Client: The target is a PhnB-like domain-containing protein from Naegleria, with this sequence: MSQLALHPYLFFPGNCHEAMNYYQSILGGKLQILKADEEAEKRCPSMKGKVMHSCLQLDSGNVLQGSDDPNNSQVTHSGFSLSITAKSVEEGEKLFQALSNDGKVTMAFGKTSFSAGFGTCKDKYGVGWMVYVCTGNQSVSTTQ

The starting nanobody, numbered sequentially along its chain, is: EVQLVESGGGLVQAGGSLRLSCVASGIGANTFVMAWYRQPPGNERDWVATIAPAWTAYADSVKGRFTVSRDNAKNTLYLQMNSLEPEDTATYYCWDYMNKIWGQGTLVTVSS

Modelled complex:
């Protein structure tokens, strides 16, 4: 059986460079961005400033990928959310505030029956997020 | 290490077709983000087409005539060239953006 890896791949309408740097500033990790080269831009002006591929590798080993779509400037992000697990309420709140900045909170970050901290939002690029605090045996005591 | 080998070039009459291949081999070889470039006689290397996981893009001069594709099982990149014109005469190279490697090139000559 081959070793499978599953990675989200986001498409952007032309602002992938900005978005991926923004995610790196929040999530950390190593970011690699491959832009169209000068000759491609000359022969295909819609490629100017576009990201052909990018990869944000988090310290956990998880990967977020993305690119611009030079043939479609009207990309939207619907029907999914990206879930980030935080190890503390403090970390979760910081992540949530950063991801929701200039975006839309859809569920305020706070304690729930299943987590010491949970919230959902759309970020300023329209990408949906869930921030979930998972402390393992440090227990959000969701049981009695 | 990684090597790219183009093939399929040759002499063809204007209006004809050719299919170029670029086989990627070696440890780390992949065709994830690849391009075709061409170098006309006496000119600089010029971009033709790019293929990435979810999209392709073409120079305006070849749109509608050339199609880039790949077979990931064979680590092979293709360029289907139709309606060839004498201006398409060039040495065609494949380029691997991830490994930063050029192939050796294959010559296409389009006679009028």
């Amino acid at each position: 059986m081959s070793q499978l890896a599953l990675h989200p791949y986001l498409f952007f309408p032309g602002n992938c460079h900005e978005a991926m740097n923004y995610y790196q500033s929040i999530l950390g990790g190593k970011l690699q961005i491959l832009k169209a080269d000068e000759e491609a831009e000359k022969r295909c002006p819609s490629m100017k400033g576009k990201v052909m591929h990018s990869c944000l590798q988090l310290d956990s080993g998880n990967v977020l990928q993305g690119s611009d779509d030079p043939n479609n400037s009207q990309v939207t992000h619907s029907g999914f959310s990206l879930s980030i697990t935080a190890k503390s309420v403090e970390e979760g709140e910081k992540l949530f505030q950063a991801l929701s900045n200039d975006g839309k909170v859809t569920m305020a970050f706070g304690k729930t029956s299943f987590s010491a901290g949970f919230g959902t939002c759309k970020d300023k690029y329209g990408v949906g997020w869930m921030v979930y605090v998972c402390t393992g045996n440090q227990s959000v005591s969701t049981t009695q | 290490e990684v090597q790219l080998v183009e093939s399929g070039g040759g002499l063809v009459q204007a209006g004809g077709s050719l299919r170029l291949s670029c086989v990627a081999s070696g440890i780390g070889a992949n065709t994830f983000v690849m391009a075709w470039y061409r170098q006309p006689p006496g000119n600089e290397r010029d971009w033709v087409a790019t293929i990435a996981p979810a999209w392709t893009a073409y120079a305006d001069s070849v749109k509608g005539r050339f199609t880039v594709s790949r077979d990931n099982a064979k680590n092979t990149l293709y360029l289907q060239m139709n309606s060839l014109e004498p201006e398409d005469t060039a040495t065609y190279y494949c380029w691997d953006y991830m490994n930063k490697i050029w192939g050796q090139g294959t010559l296409v000559t389009v006679s009028s």

Consultant: All structures here are generated by a model, and every effect on binding is predicted by scoring them, with nothing measured.

Client: What does W55->F do? In the binder's CDR2, W55 lies against the target's M47, M52 and P70.

Consultant: Computed binding stays about level, so the starting design remains the baseline. F55 reaches the same residues. Methionine and proline make good nonpolar partners for an aromatic ring, and in this background the smaller ring seems to serve about as well.

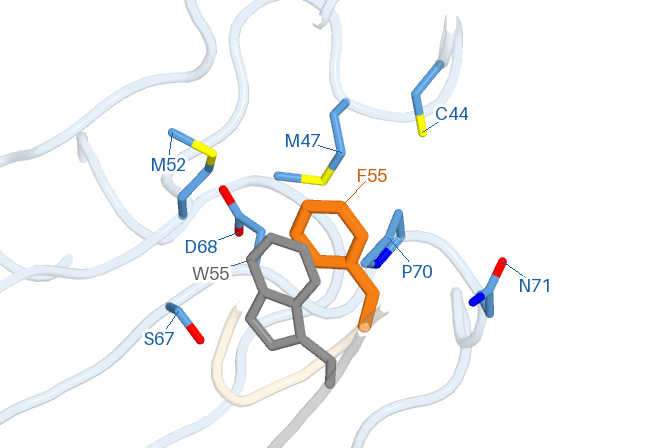
W55->F near the target's C44, M47, M52, S67, D68, P70 and N71, with the old side chain in gray, the new one in orange and target residues in blue. The close-ups each come from a single predicted structure, whose polar contacts are dashed; the text counts only contacts that most of the models share.

Client: How about T50->V, also in CDR2? The threonine only grazes the target's M52.

Consultant: That is a predicted gain, and the mutant becomes the baseline. V50 now rests against the target's M47. Valine has nearly the shape of threonine, with a methyl in place of the hydroxyl, so the likely benefit is a fully nonpolar surface beside a methionine at little cost in space.

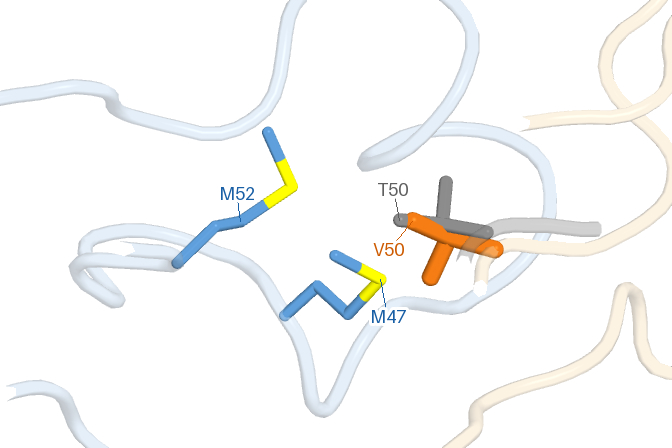
T50->V with the target's M47 and M52.

Client: With V50 in place, what happens with Y58->N? This CDR2 tyrosine makes only faint contact with the target's R43 and C44.

Consultant: The modelled interface improves, and N58 is carried forward. The asparagine itself just brushes C44. Elsewhere, the binder's Y97 gains packing against the target's D37, while the binder's W55 loses a hydrogen bond to the backbone of the target's D68. Removing a bulky, little-used ring may let the nanobody settle differently, though these mixed changes don't establish the cause.

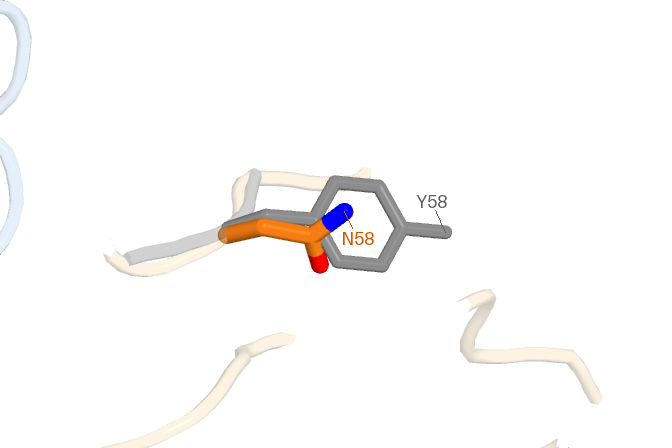
Y58->N, with no target residue close enough to be drawn.

Client: And A54->G? That CDR2 alanine sits against the target's F11.

Consultant: Computed binding goes up, so G54 joins V50 and N58 in the baseline. The glycine has only glancing contact with the target's F11 and D69, so its own packing doesn't account for the gain. Glycine allows backbone angles that alanine disfavors, and it frees a little room. Either might help the neighboring W55 seat itself, but that is an inference.

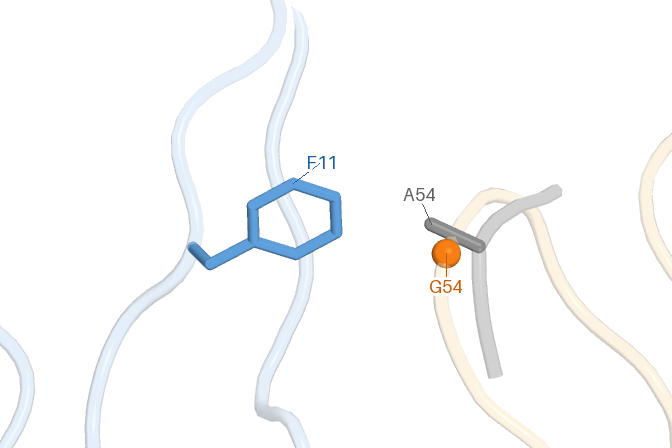
A54->G beside the target's F11.

Client: Over in the binder's CDR1, F32 leans on the target's H53. How does F32->L fare?

Consultant: It scores about even with the baseline, which keeps F32. Leucine still meets H53, which suggests that this contact with the target's strand doesn't depend on an aromatic ring.

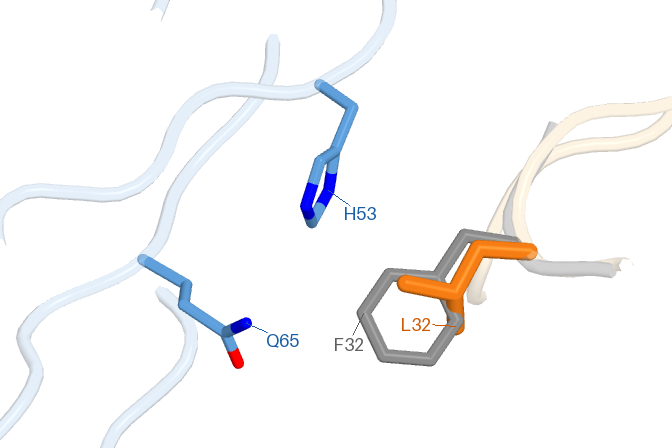
F32->L with the target's H53 and Q65.

Client: What about A57->L in CDR2, where the alanine's methyl touches the target's M47?

Consultant: The mutant is far inferior by the score and is dropped. L57 contacts the target's C44 and P70 as well as M47, so touching more residues is no guarantee of a better prediction. The space probably fits something small, and leucine may crowd it enough to disturb the surrounding fit.

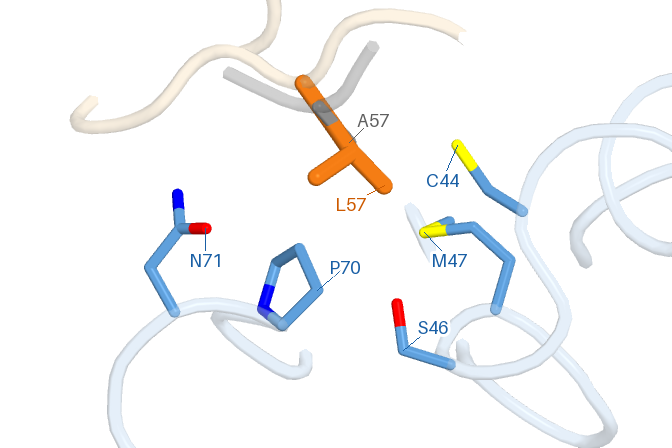
A57->L among the target's C44, S46, M47, P70 and N71.

Client: Then take A57->G, at that same contact with M47.

Consultant: That brings a large predicted loss, and A57 stays. The model cannot place this mutant reliably, so there are no new contacts to trust. Glycine removes the methyl that meets M47 and may loosen the backbone too. Together with the leucine result, this suggests a snug site where alanine is about the size that fits.

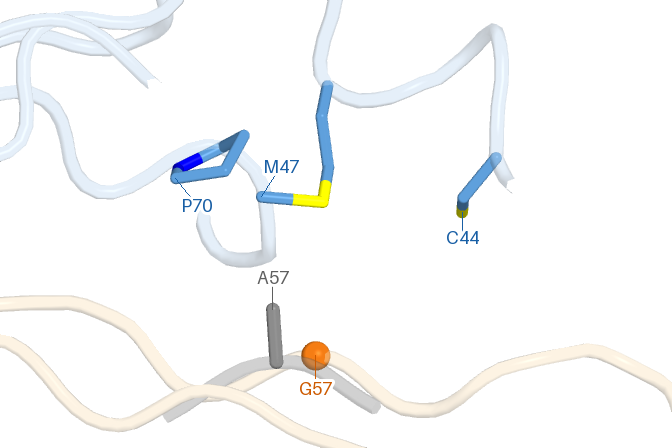
A57->G near the target's C44, M47 and P70.

Client: In the baseline's CDR3, Y97 lies against the target's L34, D37 and M52 and hydrogen-bonds to D37. What comes of Y97->T?

Consultant: Computed binding goes down, and the swap is not kept. T97 holds on to L34 but loses M52 and all contact with D37. Threonine has a hydroxyl too, but it is presumably too short to deliver it to the aspartate or to cover the surface that the ring covers.

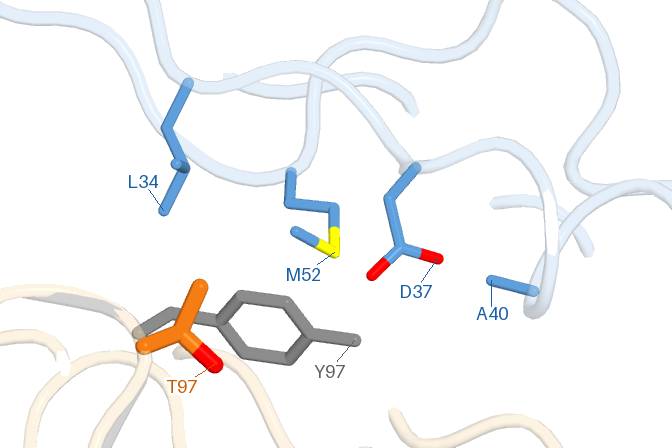
Y97->T with the target's L34, D37, A40 and M52.

Client: And Y97->F, starting from the same tyrosine contacts with L34, D37 and M52?

Consultant: The modelled interface deteriorates sharply, so the baseline keeps its tyrosine. F97 still lies against L34 and M52, but both the packing and the hydrogen bond with D37 are gone. Since the only chemical difference is the hydroxyl, the link to D37 looks important. The contacts don't explain why phenylalanine fares worse than threonine, which also lacks that link.

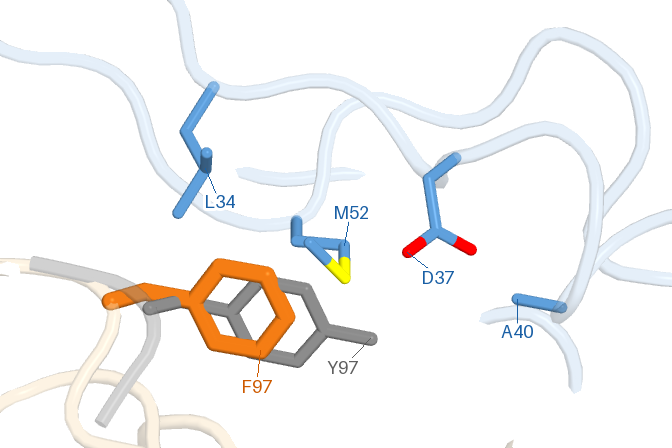
Y97->F alongside the target's L34, D37, A40 and M52.

Client: What does W55->R do? In the present baseline, the binder's W55 is surrounded by the target's F11, M47, M52, D69 and P70, and it hydrogen-bonds to S67.

Consultant: It scores far below the baseline and is set aside. No dependable binding arrangement emerges for the mutant. The target's D68 and D69 might seem inviting for arginine, but much of this site is nonpolar, and a flexible, charged side chain is probably a poor substitute for a broad ring. Phenylalanine, tolerated in the starting design, preserves that aromatic character.

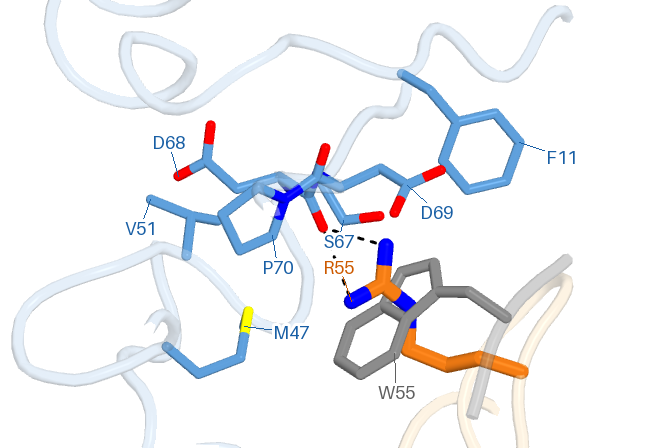
W55->R near the target's F11, M47, V51, S67, D68, D69 and P70.

Client: How does F32->S compare, given the phenylalanine's contact with the target's H53?

Consultant: Predicted binding is essentially unchanged, and the baseline stands. Even the small, polar serine touches H53. Apparently most of the phenylalanine's bulk contributes little here.

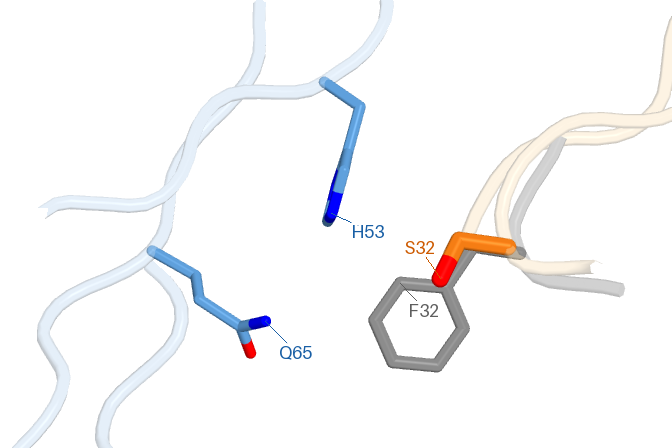
F32->S with the target's H53 and Q65.

Client: And Y97->S? The binder's tyrosine spans the target's L34 and M52 and bonds to D37.

Consultant: Computed binding goes down steeply, so this swap is discarded. The binder sits differently in the model, and S97 hydrogen-bonds to the target's Q32 while keeping none of the tyrosine's contacts. Serine likely lacks both the reach for D37 and the nonpolar surface for L34, which threonine still touches. The new hydrogen bond doesn't appear to compensate.

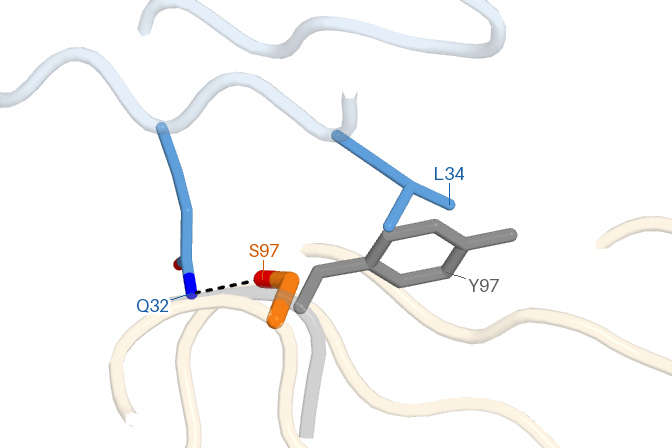
Y97->S with the target's Q32 and L34, the old binder superimposed on the new pose.

Client: What about Y97->E, at that same spot among the target's L34, D37 and M52?

Consultant: The predicted loss is large, and Y97 stays. E97 retains only the contact with M52. A charged glutamate normally cannot donate the hydrogen bond that tyrosine offers D37, and its negative charge may be repelled by that aspartate. It is also a poor match for a leucine and a methionine.

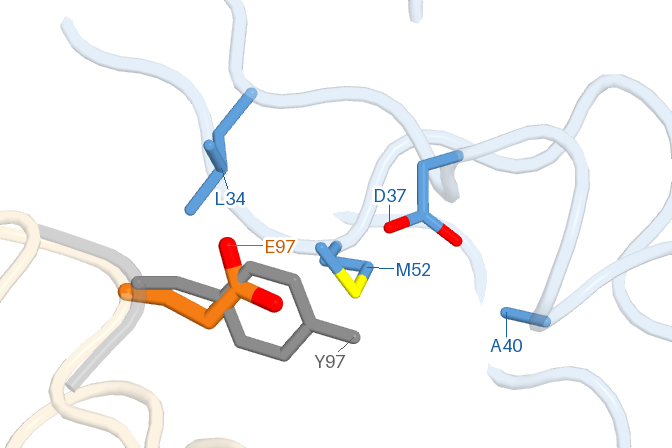
Y97->E near the target's L34, D37, A40 and M52.

Client: How does F32->M do? The binder's ring there rests on the target's H53.

Consultant: The score shows no real difference, so F32 is retained. Methionine lies against H53 as well. A flexible nonpolar chain does about as well as leucine, serine or the original ring, consistent with a position that makes few demands on shape.

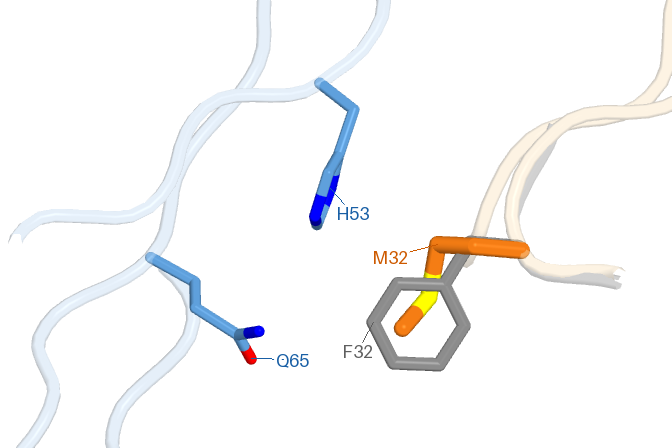
F32->M beside the target's H53 and Q65.

Client: And F32->R, again in place of the ring that touches H53?

Consultant: The mutant is on a par with the baseline by the score, and it is not adopted. R32 both lies against the target's H53 and hydrogen-bonds to it. That bond brings no clear predicted benefit, perhaps because it merely replaces bonds that both partners would otherwise make with water.

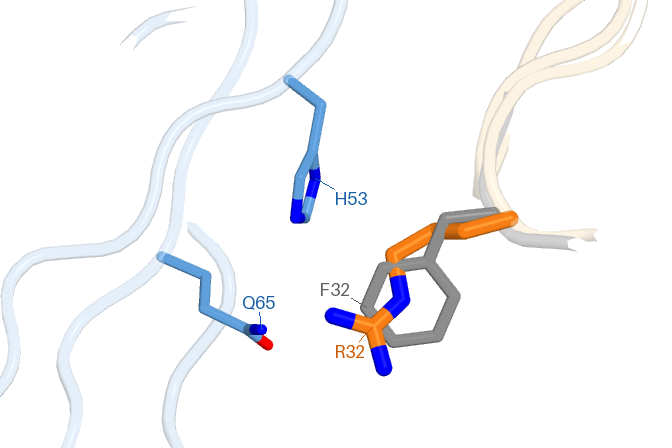
F32->R with the target's H53 and Q65.

Client: Which design comes out best overall?

Consultant: The one carrying T50->V/A54->G/Y58->N, all in CDR2. It scores far above the starting design, and its interface is predicted with confidence. Its sequence is: EVQLVESGGGLVQAGGSLRLSCVASGIGANTFVMAWYRQPPGNERDWVAVIAPGWTANADSVKGRFTVSRDNAKNTLYLQMNSLEPEDTATYYCWDYMNKIWGQGTLVTVSS

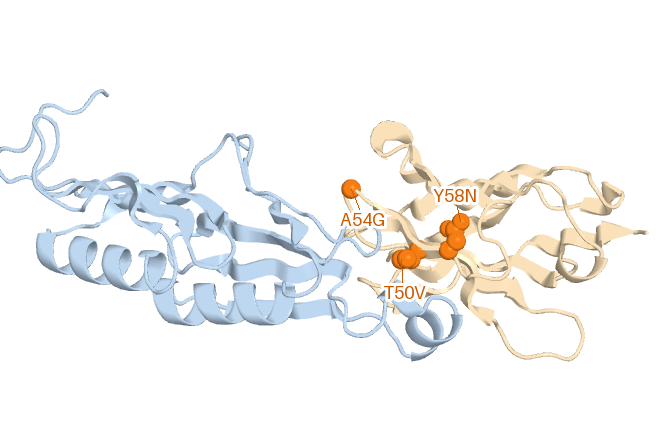
The whole final complex, with the target in pale blue, the binder in pale orange and the side chains that differ from the start as orange spheres.

Client: So what does this target want from a binder?

Consultant: The predictions favor a tyrosine at binder position 97, with its ring on the target's L34 and M52 and its hydroxyl bonded to D37. They favor a large aromatic at 55, facing the target's F11, M47, M52 and P70, and an alanine at 57 against M47. Around these, valine at 50, glycine at 54 and asparagine at 58 each bring a predicted gain. None of them is a main contact in the final model, so they may work by helping their neighbors fit.

The binder's framework also meets the target: W47 lies against E39, A40, R43 and C44, D46 forms a salt bridge with R43 despite the nearby negative charge of E39, and Y37 hydrogen-bonds to D37. In the binder's loops, V33 touches the target's L34, M52 and H53, and M98 touches H53. No mutant probes these positions, so their importance rests on the modelled structure alone.

Binder position 32 accepts every side chain tried, with no predicted gain from any. What the predictions disfavor is arginine at 55, either leucine's bulk or glycine's missing methyl at 57, and any tested replacement for Y97, even one that removes only its hydroxyl.